# Mutating a nanobody against a PIN domain protein

The target was a PIN domain-containing protein from Streptosporangiaceae, possibly a single domain of the full protein.

Target sequence: MSVAETIEPLPPLVADAMVLIHFAKADRLDVLGTCLSSLSTTRIVAAEVDKYCAEYPSITSISDLEWLAILPQDTLEELLAFERWVQLLGSGEHDLGEASVFAAAEVHELVAITDDRDATRVGSKHGLEIHGTVWLLTRLHQRGKMTLPQICTLVDALRETGMRLPCTGGELPRWAEERRLL

Starting nanobody (VHH): DVQLVESGGGLVQPGGSLRLSCAASGRTSSINPEGWFRQAPGKEREFIGAISLRGGRAYYALSEKGRFTISRDNSKNTLYLQMNSLRPEDTAVYYCAALALRPGSDRTTEEYWGQGTLVTVSS

The two are predicted to dock like this:
């Protein structure tokens, strides 16, 4: 029996900008694509990522990814939720993407993917389910999408792009075992 | 209770500019957020952007490339949409909309919409 046959599908996910940007910088957006229809982001995040990508022409535009759903947040009720998260997070101009992700997670019952520790503390306190990038990679490994060596190598590649992660590739097996993710 | 009236639409040449206004009246104290939408003939209604009245922050649709600016004069309860570099594909009826508390409620909101104002950009 394969691991994939006994494991529930990924929950619906919404990713913040830094996750998308660093996977793009590592040229590994293909890994996020293995989430298939489970991964989304918000239009505010997409705009932030596209502006960043315009500064680095070798990086593919996030808006061209067929597997990534971009949540429009085009109702006033969603914008009201967004305002609440702007205030809860203390968001300035640089924090709007996180607030949009948390608003989407609240309104659409999604799991937020972010590696921002302060935002995670606030969001979890207010009932959101939030996980980081390494958690996501362990979920892909559990589902047979990547081997353990592959996710360990990817963690090191992501750290090379400047991404702040809770462990190195070498530390990942122990980090995950301590959290019962393997 | 809450009434929204758009004005400022009309005929404008490509490359031109237009400023739309949305005057709010009635029970305006609980309005938040307030925004602009548009609908071209035969198409679905499209979000343009909105403003938070508490923070004053404007939010724009992803497709918006910096040609439109949303602002509000709270002393006049009037929302504005400044549209620059207009193109024929901007031809549409433009609506303002707001959320506000339902009469007699302390947490239930309702959507309020204006009748719309027509913008035609001739090629």
């Amino acid at each position: 029996m394969s691991v994939a046959e006994t494991i529930e599908p990924l929950p619906p996910l919404v990713a913040d900008a830094m996750v998308l940007i660093h996977f793009a910088k590592a040229d590994r957006l293909d890994v996020l694509g293995t989430c298939l229809s489970s991964l989304s982001t918000t239009r505010i995040v997409a705009a932030e990522v596209d502006k960043y990508c315009a500064e680095y022409p070798s990086i593919t535009s996030i808006s061209d990814l067929e597997w990534l759903a971009i949540l429009p947040q085009d109702t006033l009720e969603e914008l009201l939720a967004f305002e609440r998260w702007v205030q809860l997070l203390g968001s300035g101009e640089h924090d709007l993407g996180e607030a949009s992700v948390f608003a989407a997670a609240e309104v659409h019952e999604l799991v937020a993917i972010t590696d921002d520790r302060d935002a995670t503390r606030v969001g979890s306190k207010h009932g959101l389910e939030i996980h980081g990038t390494v958690w996501l990679l362990t979920r892909l490994h559990q589902r047979g999408k990547m081997t353990l060596p592959q996710i360990c190598t990817l963690v090191d590649a992501l750290r090379e792009t400047g991404m702040r992660l809770p462990c190195t590739g070498g530390e990942l097996p122990r980090w995950a075992e301590e959290r019962r993710l393997l | 209770d809450v009434q929204l009236v758009e004005s400022g639409g009309g005929l404008v040449q490509p490359g031109g500019s237009l400023r739309l206004s949305c005057a709010a009246s009635g029970r305006t104290s609980s309005i938040n957020p307030e925004g602009w939408f548009r609908q071209a003939p035969g198409k679905e209604r499209e979000f343009i952007g909105a403003i938070s009245l508490r923070g004053g922050r404007a939010y724009y649709a992803l497709s918006e490339k910096g040609r439109f600016t949303i602002s509000r004069d709270n002393s006049k309860n009037t929302l504005y949409l400044q549209m620059n570099s207009l193109r024929p594909e901007d031809t549409a009826v433009y609506y303002c909309a707001a959320l506000a508390l339902r009469p007699g409620s302390d947490r239930t909101t309702e959507e309020y919409w204006g009748q719309g104002t027509l913008v035609t950009v001739s090629s």

The site was largely helical. It offered the hydrophobic side chains of Leu76, Leu79, Leu80 and Phe82, alongside the charged Arg43, Glu77 and Glu83 and, in a loop, Asp74. Residues are numbered sequentially along each chain, without an antibody numbering scheme.

All structures and effects on binding were computed by a predictive model, and none was measured. Each mutant was made from the current lead, the best design up to that point, and compared with it.

## A97P

Computed binding went down with A97P, in CDR3. Binder Ala97 had only grazed target Leu76, and the mutant could not be placed reliably on the target. So faint a contact hardly explains the loss, but proline restricts the backbone and may have distorted the base of the loop.

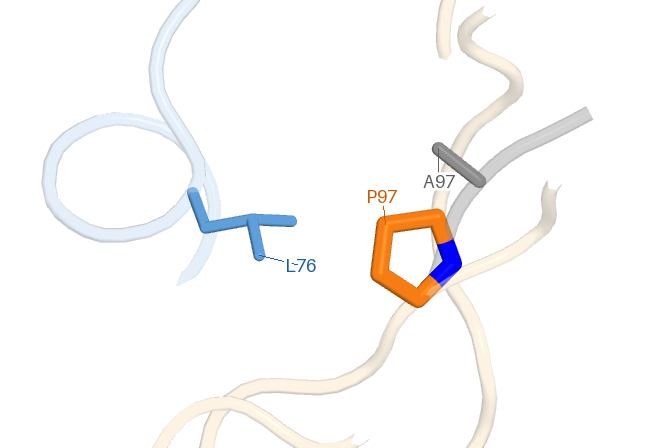
A97P beside target Leu76, with the old side chain in gray, the new one in orange and the target in blue. The close-ups each come from a single predicted structure, whose polar contacts are dashed; only those that persist from model to model count as bonds in the text.

## N32P, R57D and Y59A

The mutant combining N32P, R57D and Y59A scored far below the current lead. Binder Asn32 had hydrogen-bonded to target Glu83, Arg57 had rested against target Leu96, and Tyr59 against target Ile44 and Phe82. No dependable model of the new complex emerged, and the loss could not be assigned to any one mutation.

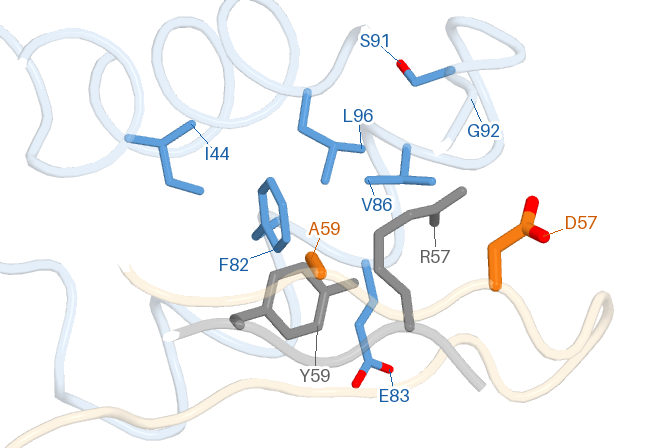
Y59A and R57D, with target residues including Ile44, Phe82 and Leu96.

## N32Y, S52N and R54Q

Together, N32Y, S52N and R54Q were predicted to diminish binding. Binder Asn32 and Ser52 had both formed hydrogen bonds with target Glu83, while Arg54 lay against target Gln87. Larger side chains may have disturbed the geometry around the glutamate, although the mutant's position was too uncertain to confirm this.

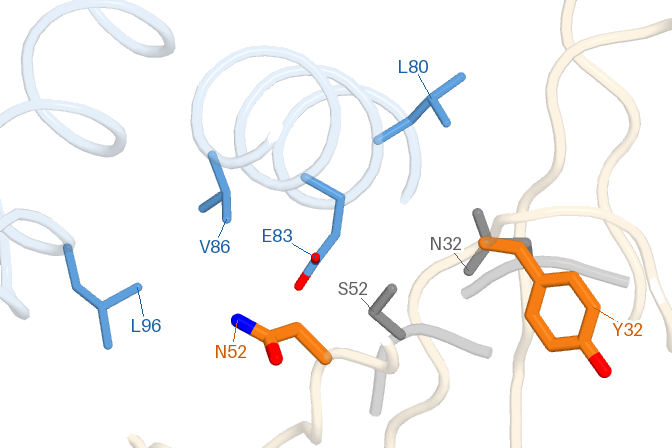
N32Y and S52N, with target Leu80, Glu83, Val86 and Leu96.

## L99V

L99V sent computed binding sharply down. Binder Leu99, in CDR3, had nestled against target Leu76 and Leu80, whereas the mutant had no well-defined binding mode. Valine is also hydrophobic, but it is shorter and branches nearer the backbone, so this position probably depended on reach and shape as well as nonpolar character.

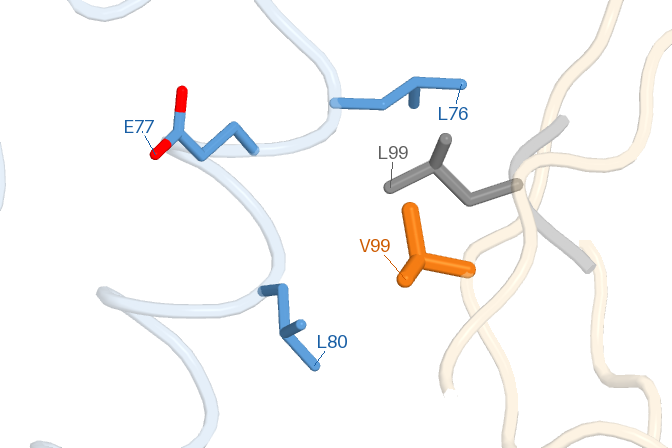
L99V, with target Leu76, Glu77 and Leu80.

## N32E, G55L and E110T

Predicted binding was essentially unchanged by N32E, G55L and E110T, and they were not kept. Binder Glu32 replaced a hydrogen bond to target Glu83 with a nearby like charge. Leu55 brushed target Gln87, where glycine had brushed Glu83, and position 110 made no lasting contact in either form. Elsewhere, binder Leu62 left target Ile70. These changes look unfavorable, so the contacts do not explain the neutral result.

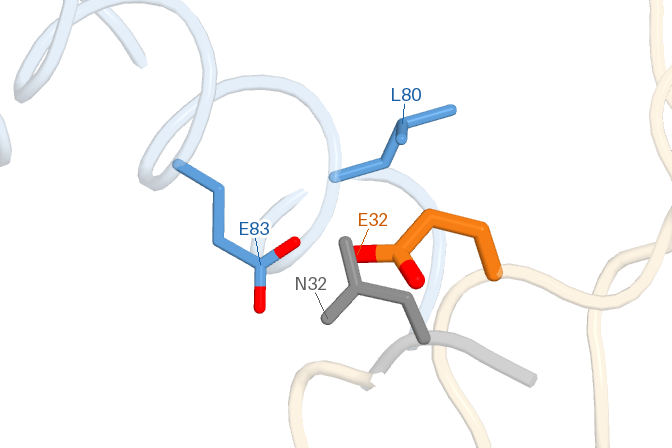
N32E, with target Leu80 and Glu83.

## Y59V

On its own, Y59V was predicted to diminish binding greatly. Binder Tyr59, in CDR2, had lain against target Ile44 and Phe82, and the valine mutant could not be positioned with confidence. A small branched side chain presumably could not cover the surface that the aromatic ring had reached.

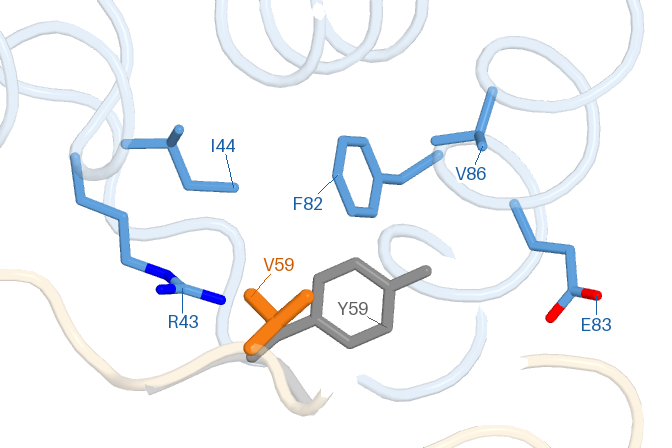
Y59V laid onto the earlier design's pose, with target residues including Ile44, Phe82 and Glu83.

## N32K, A50Y and S52N

A large drop in computed binding followed N32K, A50Y and S52N. The mutations replaced binder Asn32 and Ser52, both hydrogen-bond partners of target Glu83, and Ala50, which lightly touched target Leu79. Lysine might be expected to suit a glutamate, but any such benefit may have been outweighed by crowding from Tyr50 or by the loss of the serine. There was no trustworthy structure to separate these possibilities.

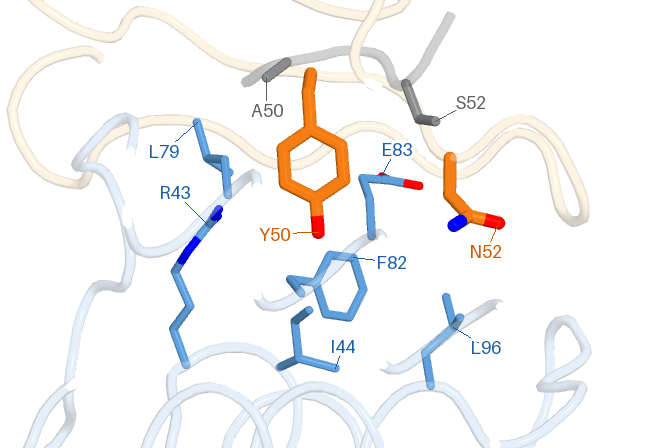
A50Y and S52N, with target residues including Leu79, Phe82 and Glu83.

## P33W, A50I and R54H

With P33W, A50I and R54H, the nanobody scored far below the current lead. Binder Pro33, in CDR1, had fitted against target Leu76, Leu79 and Leu80, with Ala50 just reaching target Leu79 and Arg54 meeting target Gln87. The new contacts were unresolved. Tryptophan and isoleucine suit leucines chemically, but together they may have added more bulk than the space allowed.

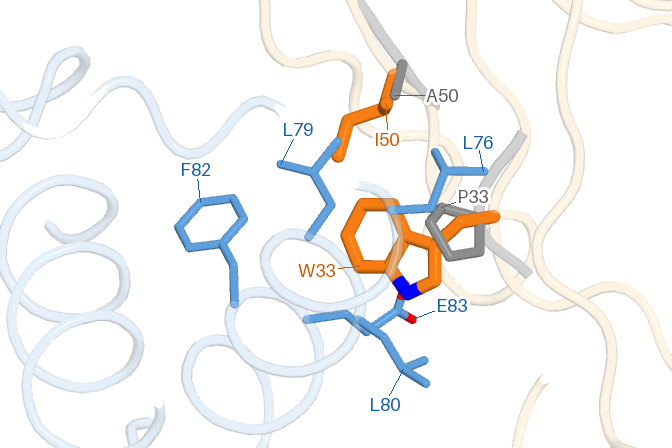
P33W and A50I laid onto the earlier design's pose, with target residues including Leu76, Leu79 and Leu80.

## Y59D

Computed binding went far down with Y59D, which yielded no reliable complex. The mutation exchanged the binder's ring against target Ile44 and Phe82 for a short, charged side chain. As with valine, the likely cause was a loss of aromatic packing with nothing to replace it.

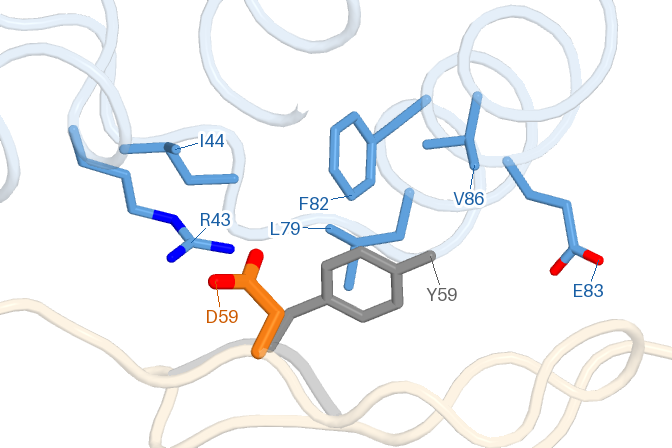
Y59D laid onto the earlier design's pose, with target residues including Arg43, Ile44 and Phe82.

## G55S

G55S was predicted to boost binding, and this mutant replaced the starting design as the current lead. Binder Gly55 had only skimmed target Glu83, whereas serine formed a hydrogen bond with it. Binder Tyr59 also gained packing and a hydrogen bond there. Hydroxyl groups are good donors to a carboxylate, and these gains apparently outweighed the contacts lost between binder Arg57 and target Leu96 and between binder Leu62 and target Ile70.

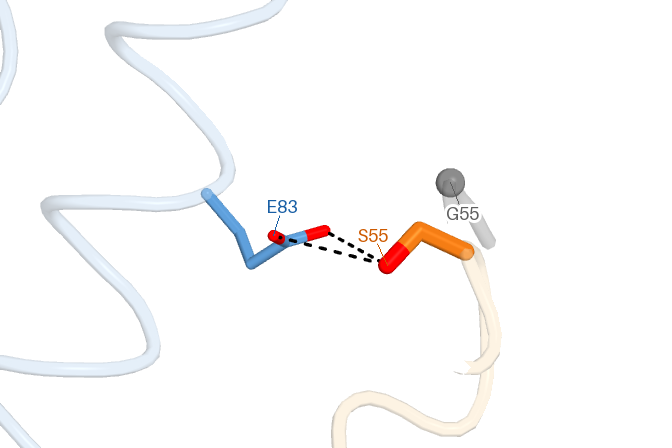
G55S, with target Glu83.

## L99R

The L99R mutant scored far below the new lead. Binder Leu99 had been in contact with target Leu76, Glu77 and Leu80. Arginine could in principle pair with that glutamate, but no convincing bound arrangement was found. Taken with L99V, this suggested that the position needed a nonpolar side chain of about leucine's shape.

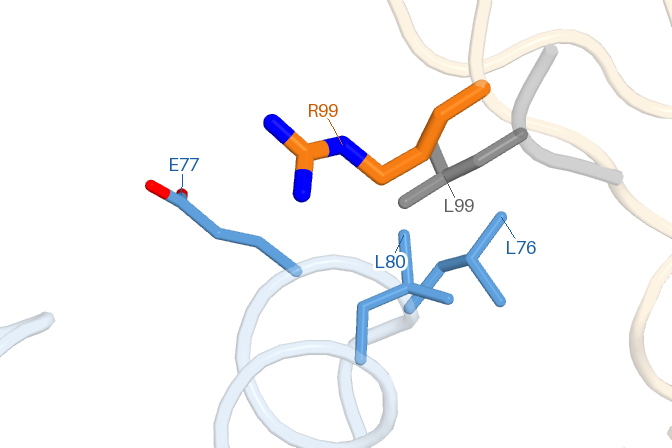
L99R, with target Leu76, Glu77 and Leu80.

## G35N, A97L and A98T

G35N, A97L and A98T jointly lowered computed binding by a wide margin. Binder Gly35, Ala97 and Ala98 had each made only glancing contact with target Leu76, and the mutant's placement was uncertain. These small residues may have left room for the target leucine or supported the shape of CDR3. A light contact need not signal a cavity that can be filled.

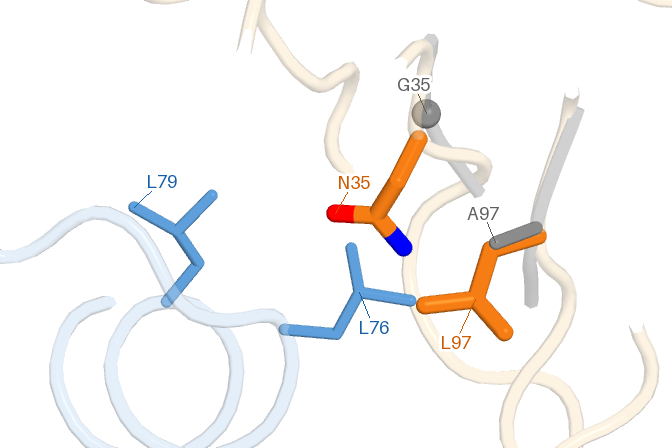
A97L and G35N laid onto the earlier design's pose, with target Leu76 and Leu79.

## S52Y, R57Y and Y59D

The combination of S52Y, R57Y and Y59D scored about level with the current lead and was not carried forward. Binder Tyr52 gave up serine's hydrogen bond to target Glu83 and instead lay against Phe82 and Glu83. Tyr57 met target Leu96, where arginine had grazed Glu83. Asp59 traded tyrosine's contacts with target Leu79, Phe82 and Glu83 for a salt bridge to target Arg43.

Other contacts shifted too. Binder Asn32 regained its hydrogen bond to target Glu83 as Ser55 lost its own. Binder Leu62 and Glu111 picked up target Ile70 and Leu76, respectively, while Pro33 left target Leu76 and Leu99 left target Glu77.

Y59D alone had been very costly in the starting design. Here, Tyr52 may have taken over the aromatic role beside target Phe82, which illustrates how a mutation's effect can depend on its neighbors.

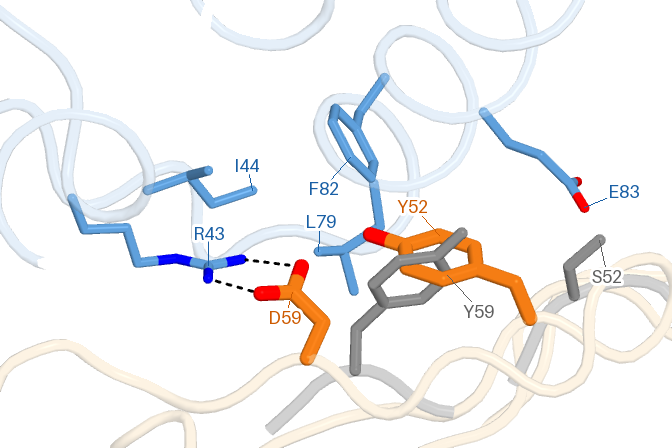
Y59D and S52Y, with target residues including Arg43, Phe82 and Glu83.

## A50P, S55F and A97L

Predicted binding fell steeply with A50P, S55F and A97L. Phenylalanine removed the hydroxyl through which binder Ser55 had bonded to target Glu83. Binder Ala50 had lightly touched target Leu76 and Leu79, and Ala97 target Leu76. Backbone strain, crowding and the missing hydrogen bond were all plausible causes, but the modelled complex was too uncertain to distinguish them.

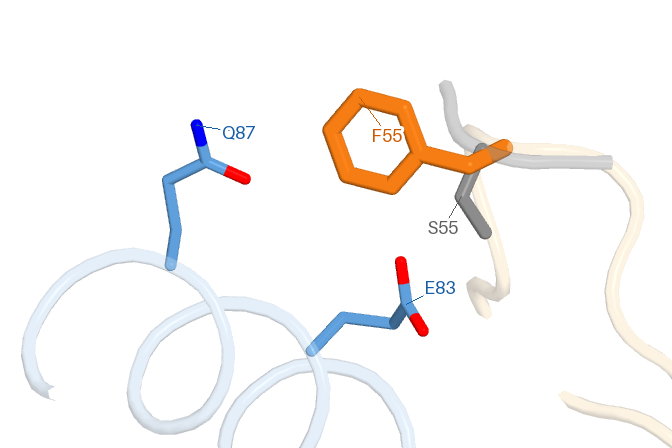
S55F laid onto the earlier design's pose, with target Glu83 and Gln87.

## N32L, P33M and A58T

Computed binding went up with N32L, P33M and A58T, making this mutant the current lead. Binder Leu32 settled against target Leu80, which asparagine had scarcely reached. Met33 contacted target Leu76, Leu79 and Leu80, whereas proline in the preceding lead had met Leu76 and Leu80. Position 58 had no consistent target contact before or after. Fuller hydrophobic coverage by CDR1 was the likely benefit, although none of these mutations was tested alone.

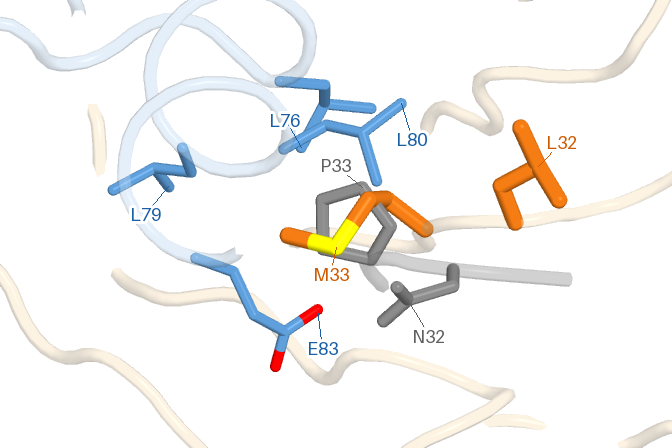
P33M and N32L, with target Leu76, Leu79, Leu80 and Glu83.

## The design with N32L, P33M, G55S and A58T

The best design overall carried N32L, P33M, G55S and A58T. Its computed binding was far above that of the starting nanobody, and its interface was predicted with moderate confidence.

Final sequence: DVQLVESGGGLVQPGGSLRLSCAASGRTSSILMEGWFRQAPGKEREFIGAISLRSGRTYYALSEKGRFTISRDNSKNTLYLQMNSLRPEDTAVYYCAALALRPGSDRTTEEYWGQGTLVTVSS

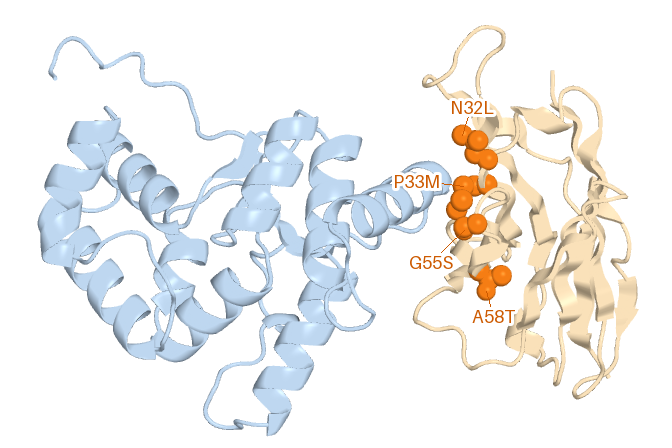
The final complex, with the target in pale blue, the binder in pale orange and side chains that differ from the start as orange spheres.

## What this target wants from a binder

The predictions favored nonpolar cover for target Leu76, Leu79 and Leu80. Binder Leu32, the flexible Met33 and Leu99 supplied it, supported by the framework residues Phe37 and Phe47, which were never varied. Around target Glu83 they favored hydroxyl donors, namely binder Ser52, Ser55 and Tyr59, with the tyrosine ring also lying against target Leu79 and Phe82.

The predictions disfavored a shorter or positively charged side chain at binder position 99, and removal of the ring at position 59 without compensating changes nearby. They also argued against proline at 97 and for keeping positions 35, 50, 97 and 98 small, although the evidence against bulk there came only from combined mutations.